The binder covers a patch of its target, an SRPBCC family protein from Halobacteria, where aromatic side chains from the strands lie between a helix rich in charged residues and loops containing several prolines. The binder is a 112-residue nanobody (VHH), numbered sequentially along its chain rather than by an antibody scheme. All structures and binding effects here come from computation, not measurement.

Target sequence: MDEPAAPIDEPALEAIRDLAQTHSLVNRIQTEQTGSTLSLLIVDLDRDRYPDQVADVRLEIQWYRNDDYNFHYVEHQSSNRVWQCRWDRHPNSHTTRAHFHPPPDASAADAVADQPPDRHPSALFTRTMANARDRISDLWETVE

Starting nanobody: EVQLVESGGGLVQAGGSLRLSCVASGITSGIKFMAWYRQPPGNERDWVATIFLRQIFYADSVKGRFTVSRDNAKNTLYLQMNSLEPEDTATYYCWDIANKIWGQGTLVTVSS

A model of the two together, with the target as the first chain:
Amino acid sequence: MDEPAAPIDEPALEAIRDLAQTHSLVNRIQTEQTGSTLSLLIVDLDRDRYPDQVADVRLEIQWYRNDDYNFHYVEHQSSNRVWQCRWDRHPNSHTTRAHFHPPPDASAADAVADQPPDRHPSALFTRTMANARDRISDLWETVE
Amino acid sequence: EVQLVESGGGLVQAGGSLRLSCVASGITSGIKFMAWYRQPPGNERDWVATIFLRQIFYADSVKGRFTVSRDNAKNTLYLQMNSLEPEDTATYYCWDIANKIWGQGTLVTVSS
């Protein structure tokens, strides 16, 4: 049975944007519209915080009024490889509604159950940014 | 190449505890993105837990009873299993997500 798509929660995306604007890892914020409605928040991270092997890095964020969401972390590496993972909440036949797609491919087949501490947009953004900080530290340990 | 060796399995009474170890050798990326799976007798492998950097994800059936930890100096992933139940009886495997490599497994038997 197909569930009707919930509309985008624009106030939730605006709250995330406001948090991102003050975060030290954030370089630039972009938005995409579908018609007149904000549909996607793109948070470009400060690539200078990363080792040279990472050419670009961003978060792509969606949040819906039924508290479904997508937080997609993407690194475009200097080798032309993409390293990505994703925290989702939406119906899933293989695992729980909240789930995580591990790196490097964020493939659907590898999704695992996620138990976020809170379904609040700001809490999930904060968790995702803490993960980005941990990823930066991990990458630098490999270089050093 | 990455190799994974699990240990710590054995026979334990219901309500007891065991700690499993998975020692990774080879390339250093292994214990950053690893998982525990288990295969009950005559059944498919079931996901138990995943460690991704500092995030840890658990199957609902083990949350609150099992804890994943790691020791980077020893390249070892741990699974602390408390409040064991007979349905936890299985061969436990560690899995390197990035390299797609399984360990050999360690058998846990929980008697009622």
């Amino acid at each position: 049975m197909d569930e009707p798509a919930a509309p985008i929660d624009e106030p939730a995306l605006e709250a995330i944007r406001d948090l991102a604007q003050t975060h030290s890892l954030v370089n630039r914020i972009q938005t995409e519209q579908t018609g007149s409605t904000l549909s996607l928040l793109i948070v470009d991270l400060d690539r200078d915080r990363y080792p040279d092997q990472v050419a670009d890095v961003r978060l792509e964020i969606q949040w819906y009024r039924n508290d479904d969401y997508n937080f997609h972390y993407v690194e475009h590496q200097s080798s032309n490889r993409v390293w990505q993972c994703r925290w989702d909440r939406h119906p899933n036949s293989h695992t729980t509604r909240a789930h995580f797609h591990p790196p490097p491919d964020a493939s659907a087949a590898d999704a695992v159950a996620d138990q976020p501490p809170d379904r609040h947009p700001s809490a999930l953004f904060t968790r995702t940014m803490a993960n980005a900080r941990d990823r930066i530290s991990d990458l630098w340990e490999t270089v050093e | 190449e990455v190799q994974l060796v699990e240990s710590g399995g054995g026979l334990v009474q219901a309500g007891g505890s065991l700690r499993l170890s998975c020692v990774a050798s080879g390339i250093t990326s292994g214990i950053k993105f690893m998982a525990w799976y288990r295969q009950p007798p005559g059944n498919e492998r079931d996901w138990v837990a995943t460690i991704f950097l500092r995030q840890i994800f658990y199957a609902d059936s083990v949350k609150g009873r099992f804890t994943v930890s790691r020791d980077n100096a020893k390249n070892t992933l741990y699974l602390q299993m408390n409040s064991l139940e007979p349905e936890d009886t299985a061969t436990y495997y560690c899995w390197d997500i990035a390299n797609k490599i399984w360990g050999q497994g360690t058998l846990v038997t929980v008697s009622s």

Each candidate is built on the running best and compared with it. Mutations are always in the binder.

## Candidate 1: F57→W

F57, in CDR2, rests against the target's F100, V112 and D114. F57→W binding outlook: likely strongly negative.

The model can no longer place the binder with confidence, so there are no new contacts to read. A plausible explanation is that tryptophan's double ring is too bulky for the space between the target's strand and loop. The starting design remains the running best.

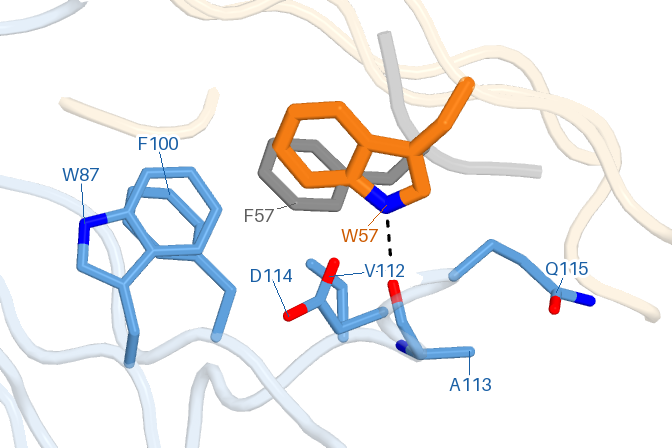
F57→W near the target's F100, V112 and D114, with the old side chain in gray, the new one in orange and target residues in blue. Throughout, dashed lines are the polar contacts of just the one model drawn; the text follows the consensus of the predictions, so the two can differ.

## Candidate 2: F33→K

F33, in CDR1, lies against the target's W83 and P103. In the F33→K variant, the predicted interaction with the target is greatly weakened.

Again no reliable binding geometry emerges. Lysine probably substitutes poorly for a flat ring against tryptophan and proline, and it may bring a positive charge near the target's R135. F33 stays.

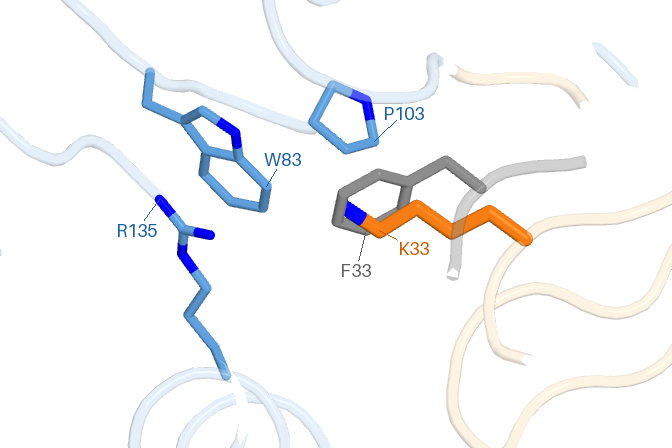
F33→K with the target's W83, P103 and R135.

## Candidate 3: Q55→P/F57→Q

Q55, in CDR2, hydrogen bonds to the target's W87 and N131 and also leans on W87, while F57 contacts the target's F100, V112 and D114. In this model, Q55→P/F57→Q appears to leave the binder far worse at binding the target.

The position of the binder becomes uncertain. Proline cannot make the hydrogen bonds of Q55 and may distort the loop, while glutamine at 57 gives up the aromatic ring. Either or both could be responsible, and neither is kept.

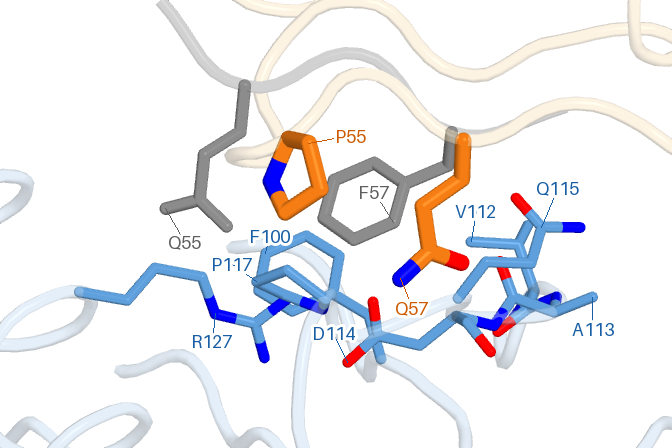
Q55→P/F57→Q laid onto the earlier design's pose, near the target's F100, V112, D114 and R127.

## Candidate 4: F57→R

This mutation again replaces the ring that sits against the target's F100, V112 and D114. Adding F57→R to the binder should make binding much weaker.

No dependable complex is predicted. Arginine might look like a partner for the target's D114, but a long, charged side chain seems a poor fit beside the nonpolar F100 and V112. The starting design still stands.

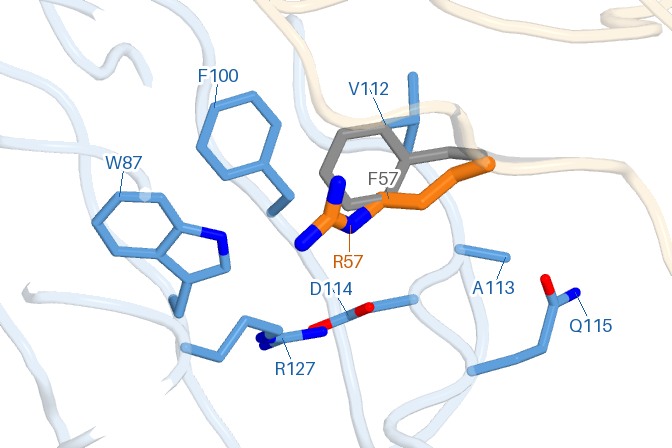
F57→R with the target's W87, F100, V112 and D114.

## Candidate 5: K32→N/F57→Y

K32, in CDR1, lies against the target's D138 and forms a salt bridge with it. F57 still has its contacts with the target's F100, V112 and D114. The predicted consequence of K32→N/F57→Y for complex formation is a gain.

N32 hydrogen bonds to D138 in place of the salt bridge. Y57 keeps F100 and D114, lets go of V112 and adds a hydrogen bond to the target's W87. Elsewhere in the binder, F33 now reaches D138, and Q55 loses its contacts with the target's W87 and N131.

Tyrosine preserves the single aromatic ring that W, Q and R all change, which may be why it is accommodated. The gain cannot be assigned to either mutation alone, and both enter the running best.

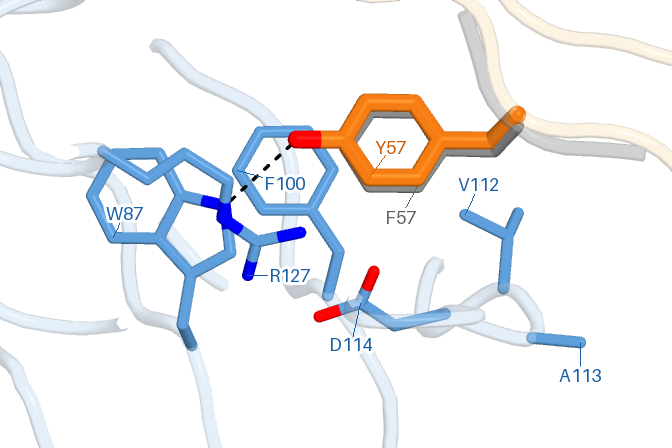
F57→Y with the target's W87, F100, V112 and D114.

## Candidate 6: F33→Y

F33 now touches the target's W83, P103 and D138. Judged against the running best, F33→Y confers improved predicted binding.

Y33 stays against W83 and D138, gives up P103, and hydrogen bonds to the target's R135 and D138. The likely advantage is that the ring still covers the tryptophan while the added hydroxyl finds polar partners on the helix. Y33 is carried forward.

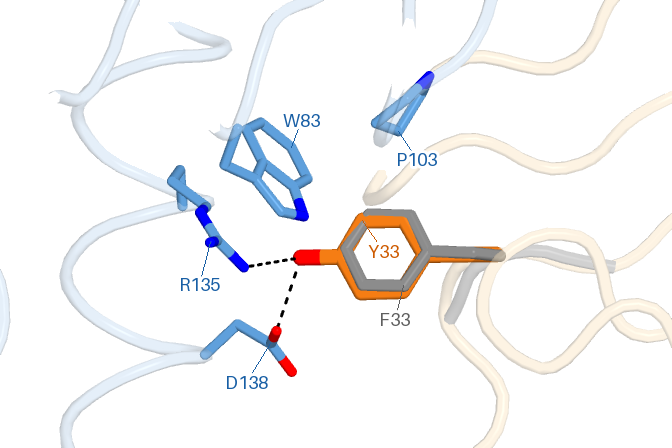
F33→Y among the target's W83, P103, R135 and D138.

## Candidate 7: N32→S

N32 sits against the target's D138 and hydrogen bonds to it. N32→S binding outlook: likely neutral.

Serine makes less contact but keeps the hydrogen bond, which suggests that a small, uncharged donor is enough here. The running best keeps N32.

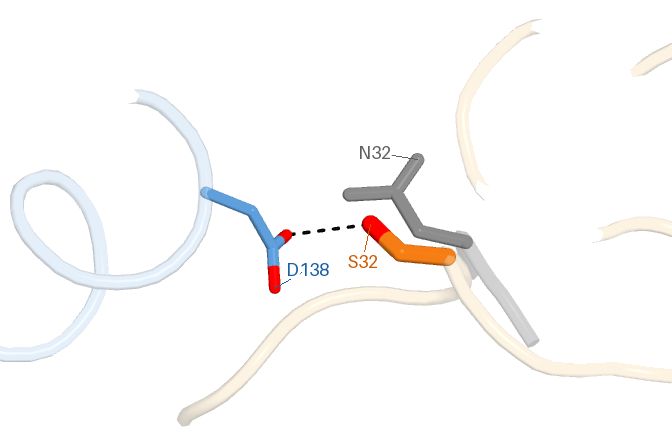
N32→S beside the target's D138.

## Candidate 8: R54→K/Y58→S

Both positions are in CDR2. R54 lies along the target's D134 and forms a salt bridge with it, whereas Y58 only grazes the target's A113 and Q115 in this comparison. In the R54→K/Y58→S variant, the predicted interaction with the target is preserved.

K54 retains both the contact and the salt bridge, and S58 just brushes A113. The charge pair survives and the tyrosine had little contact to lose, which probably explains the tie. Neither mutation is adopted.

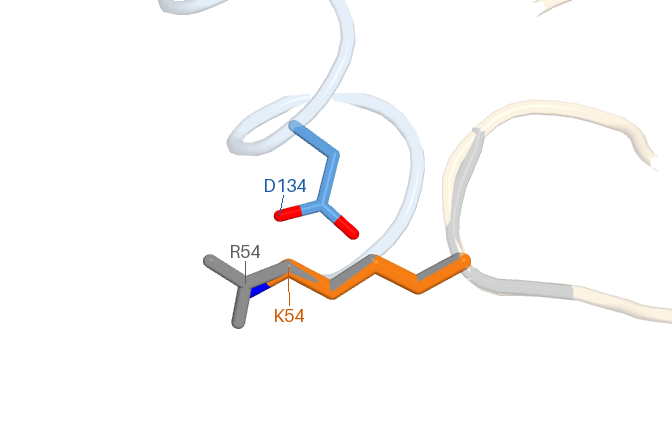
R54→K beside the target's D134.

## Candidate 9: L53→I

L53, in CDR2, lies across D134, R135 and D138 on the target's helix. In this model, L53→I appears to leave the binder worse at binding the target.

I53 keeps D134 and R135 but loses D138. The two side chains have the same atoms, so shape is the likely cause: isoleucine branches closer to the backbone and seems to cover less of the helix. L53 stays.

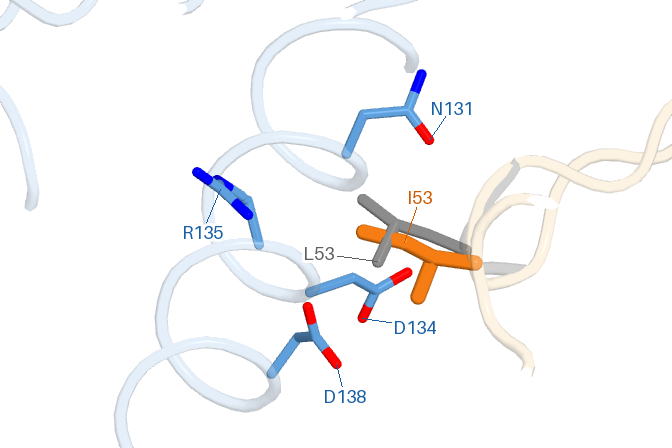
L53→I against the target's N131, D134, R135 and D138.

## Candidate 10: N32→D

N32 is the residue that touches and hydrogen bonds to the target's D138. Adding N32→D to the binder should make binding much weaker.

D32 puts a negative charge close to the target's D138 and E141. Aspartate is nearly the same shape as asparagine, so repulsion and the loss of a hydrogen bond donor are the probable causes. K, N and S can all donate to D138, while a charged aspartate cannot. N32 is retained.

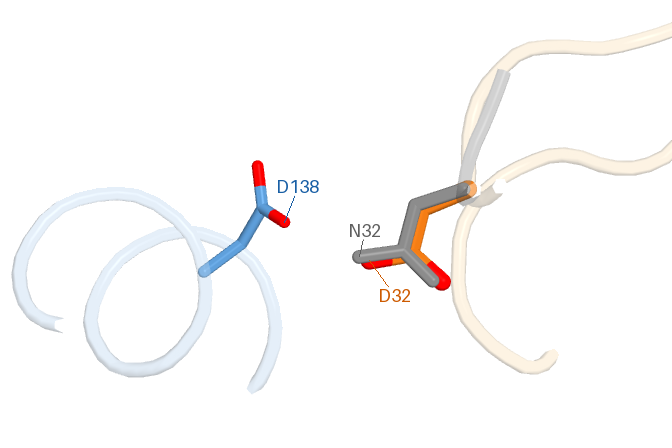
N32→D beside the target's D138.

## Candidate 11: A98→L

A98, in CDR3, makes only glancing contact with the target's P104. For complex formation, the computed consequence of A98→L is a gain.

L98 settles against the target's W83, P103 and P104. The larger side chain appears to fill a nonpolar space that alanine leaves open, including the P103 surface that position 33 no longer touches. L98 joins the running best.

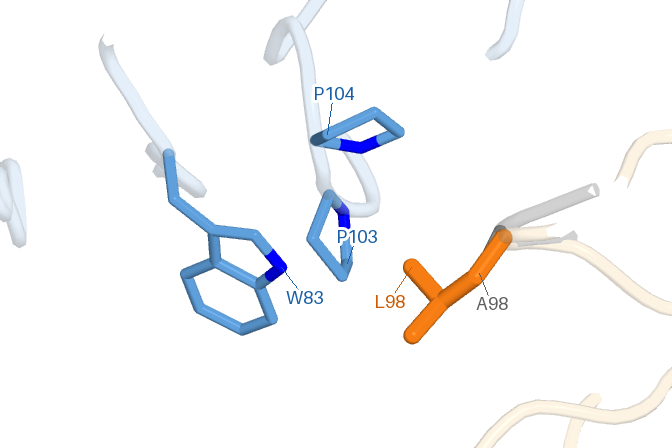
A98→L with the target's W83, P103 and P104.

## Candidate 12: R54→K

Here R54, with its contact and salt bridge to the target's D134, is changed on its own. Judged against the running best, R54→K confers essentially no change in predicted binding.

Lysine reproduces both interactions, as it does in candidate 8, so the two positive side chains seem interchangeable here. R54 remains in place.

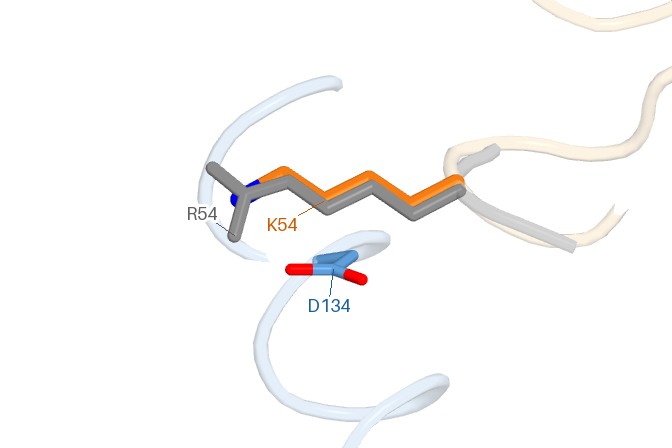
R54→K next to the target's D134.

## Candidate 13: Y33→G

Y33 rests on the target's W83 and D138 and hydrogen bonds to its R135 and D138. Y33→G binding outlook: likely negative.

Glycine holds no lasting contact with the target. The binder's F52 also loses the target's W87, and its L98 loses W83, although Y57 picks up V112. This suggests that the tyrosine helps seat other binder residues as well as making its own contacts. Y33 is kept.

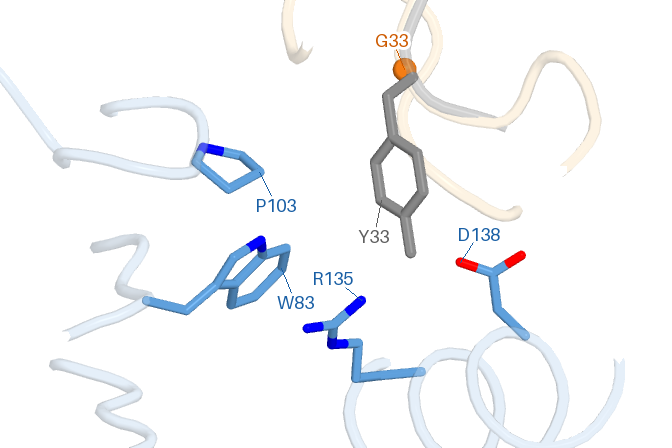
Y33→G with the target's W83, P103, R135 and D138.

## Candidate 14: Y58→W

In the running best, Y58 hydrogen bonds through its backbone to the target's Q115. In the Y58→W variant, the modelled interaction with the target is about the same.

W58 makes the same backbone bond, though the binder's K63 loses contact with Q115. A backbone interaction needs no particular side chain, which may explain why tryptophan here and serine in candidate 8 are both tolerated. Y58 stays.

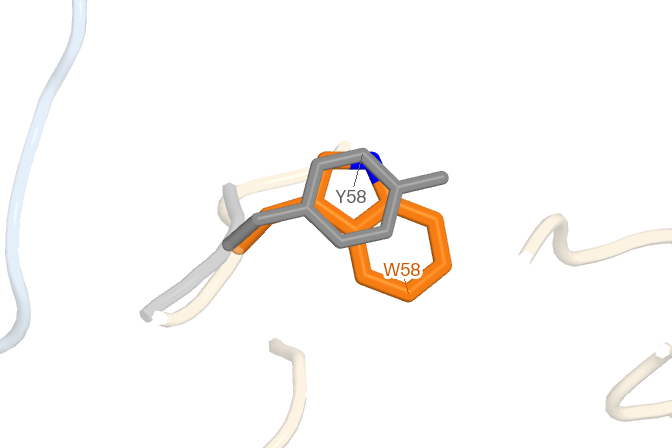
Y58→W, with no target residue close enough to be drawn.

## Candidate 15: Y33→T/L98→S

Y33 contacts the target's W83, R135 and D138, and L98 covers its W83, P103 and P104. In this model, Y33→T/L98→S appears to leave the binder worse at binding the target.

T33 touches only P103, and S98 scarcely reaches P104. The binder's N32 and L53 lose their hold on D138, while L53 gains the target's N131 and Y57 gains V112. Withdrawing both side chains from W83 and loosening the grip on D138 probably accounts for the loss, though the two mutations cannot be separated. Neither is carried forward.

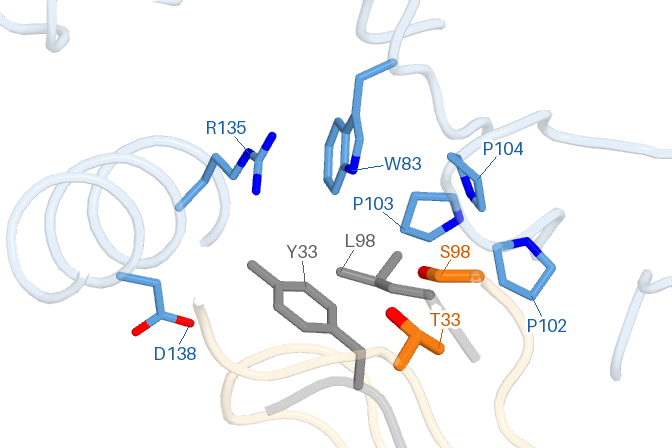
Y33→T/L98→S with the target's W83, P103, P104, R135 and D138.

## The resulting design

The overall best is candidate 11, which carries K32→N/F33→Y/F57→Y/A98→L. It is predicted to bind far better than the starting design, and its interface is modelled with confidence.

Final sequence: EVQLVESGGGLVQAGGSLRLSCVASGITSGINYMAWYRQPPGNERDWVATIFLRQIYYADSVKGRFTVSRDNAKNTLYLQMNSLEPEDTATYYCWDILNKIWGQGTLVTVSS

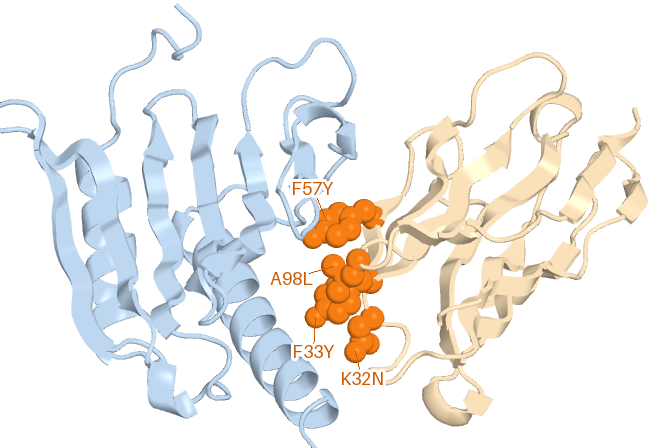
The whole final complex, with the target in pale blue, the binder in pale orange and the side chains that differ from the start as orange spheres.

## What this target wants from a binder

The predictions favor aromatic and nonpolar side chains over the target's strands and prolines. That means tyrosine at binder position 33, spanning the target's W83, R135 and D138, and leucine at 98 against W83, P103 and P104. Position 57 seems to need a single aromatic ring beside the target's F100, with tyrosine also able to bond to W87. The binder's F52, never mutated, contacts the target's W83, C85, W87, F100, P103 and N131 and looks central.

Along the helix, the predictions favor a hydrogen bond donor such as N or S at binder position 32 and leucine at 53. R and K serve equally at 54, opposite the target's D134, and position 58 tolerates both small and large side chains. Other modelled contacts are untested, including the binder's W47 with the target's V112 and A113, its D60 with Q115, and its K100 with D105.

The predictions argue most strongly against a negative charge at 32, lysine at 33, tryptophan or arginine at 57, and the Q55→P/F57→Q pair. They also disfavor isoleucine at 53 and shrinking 33, whether alone or together with 98.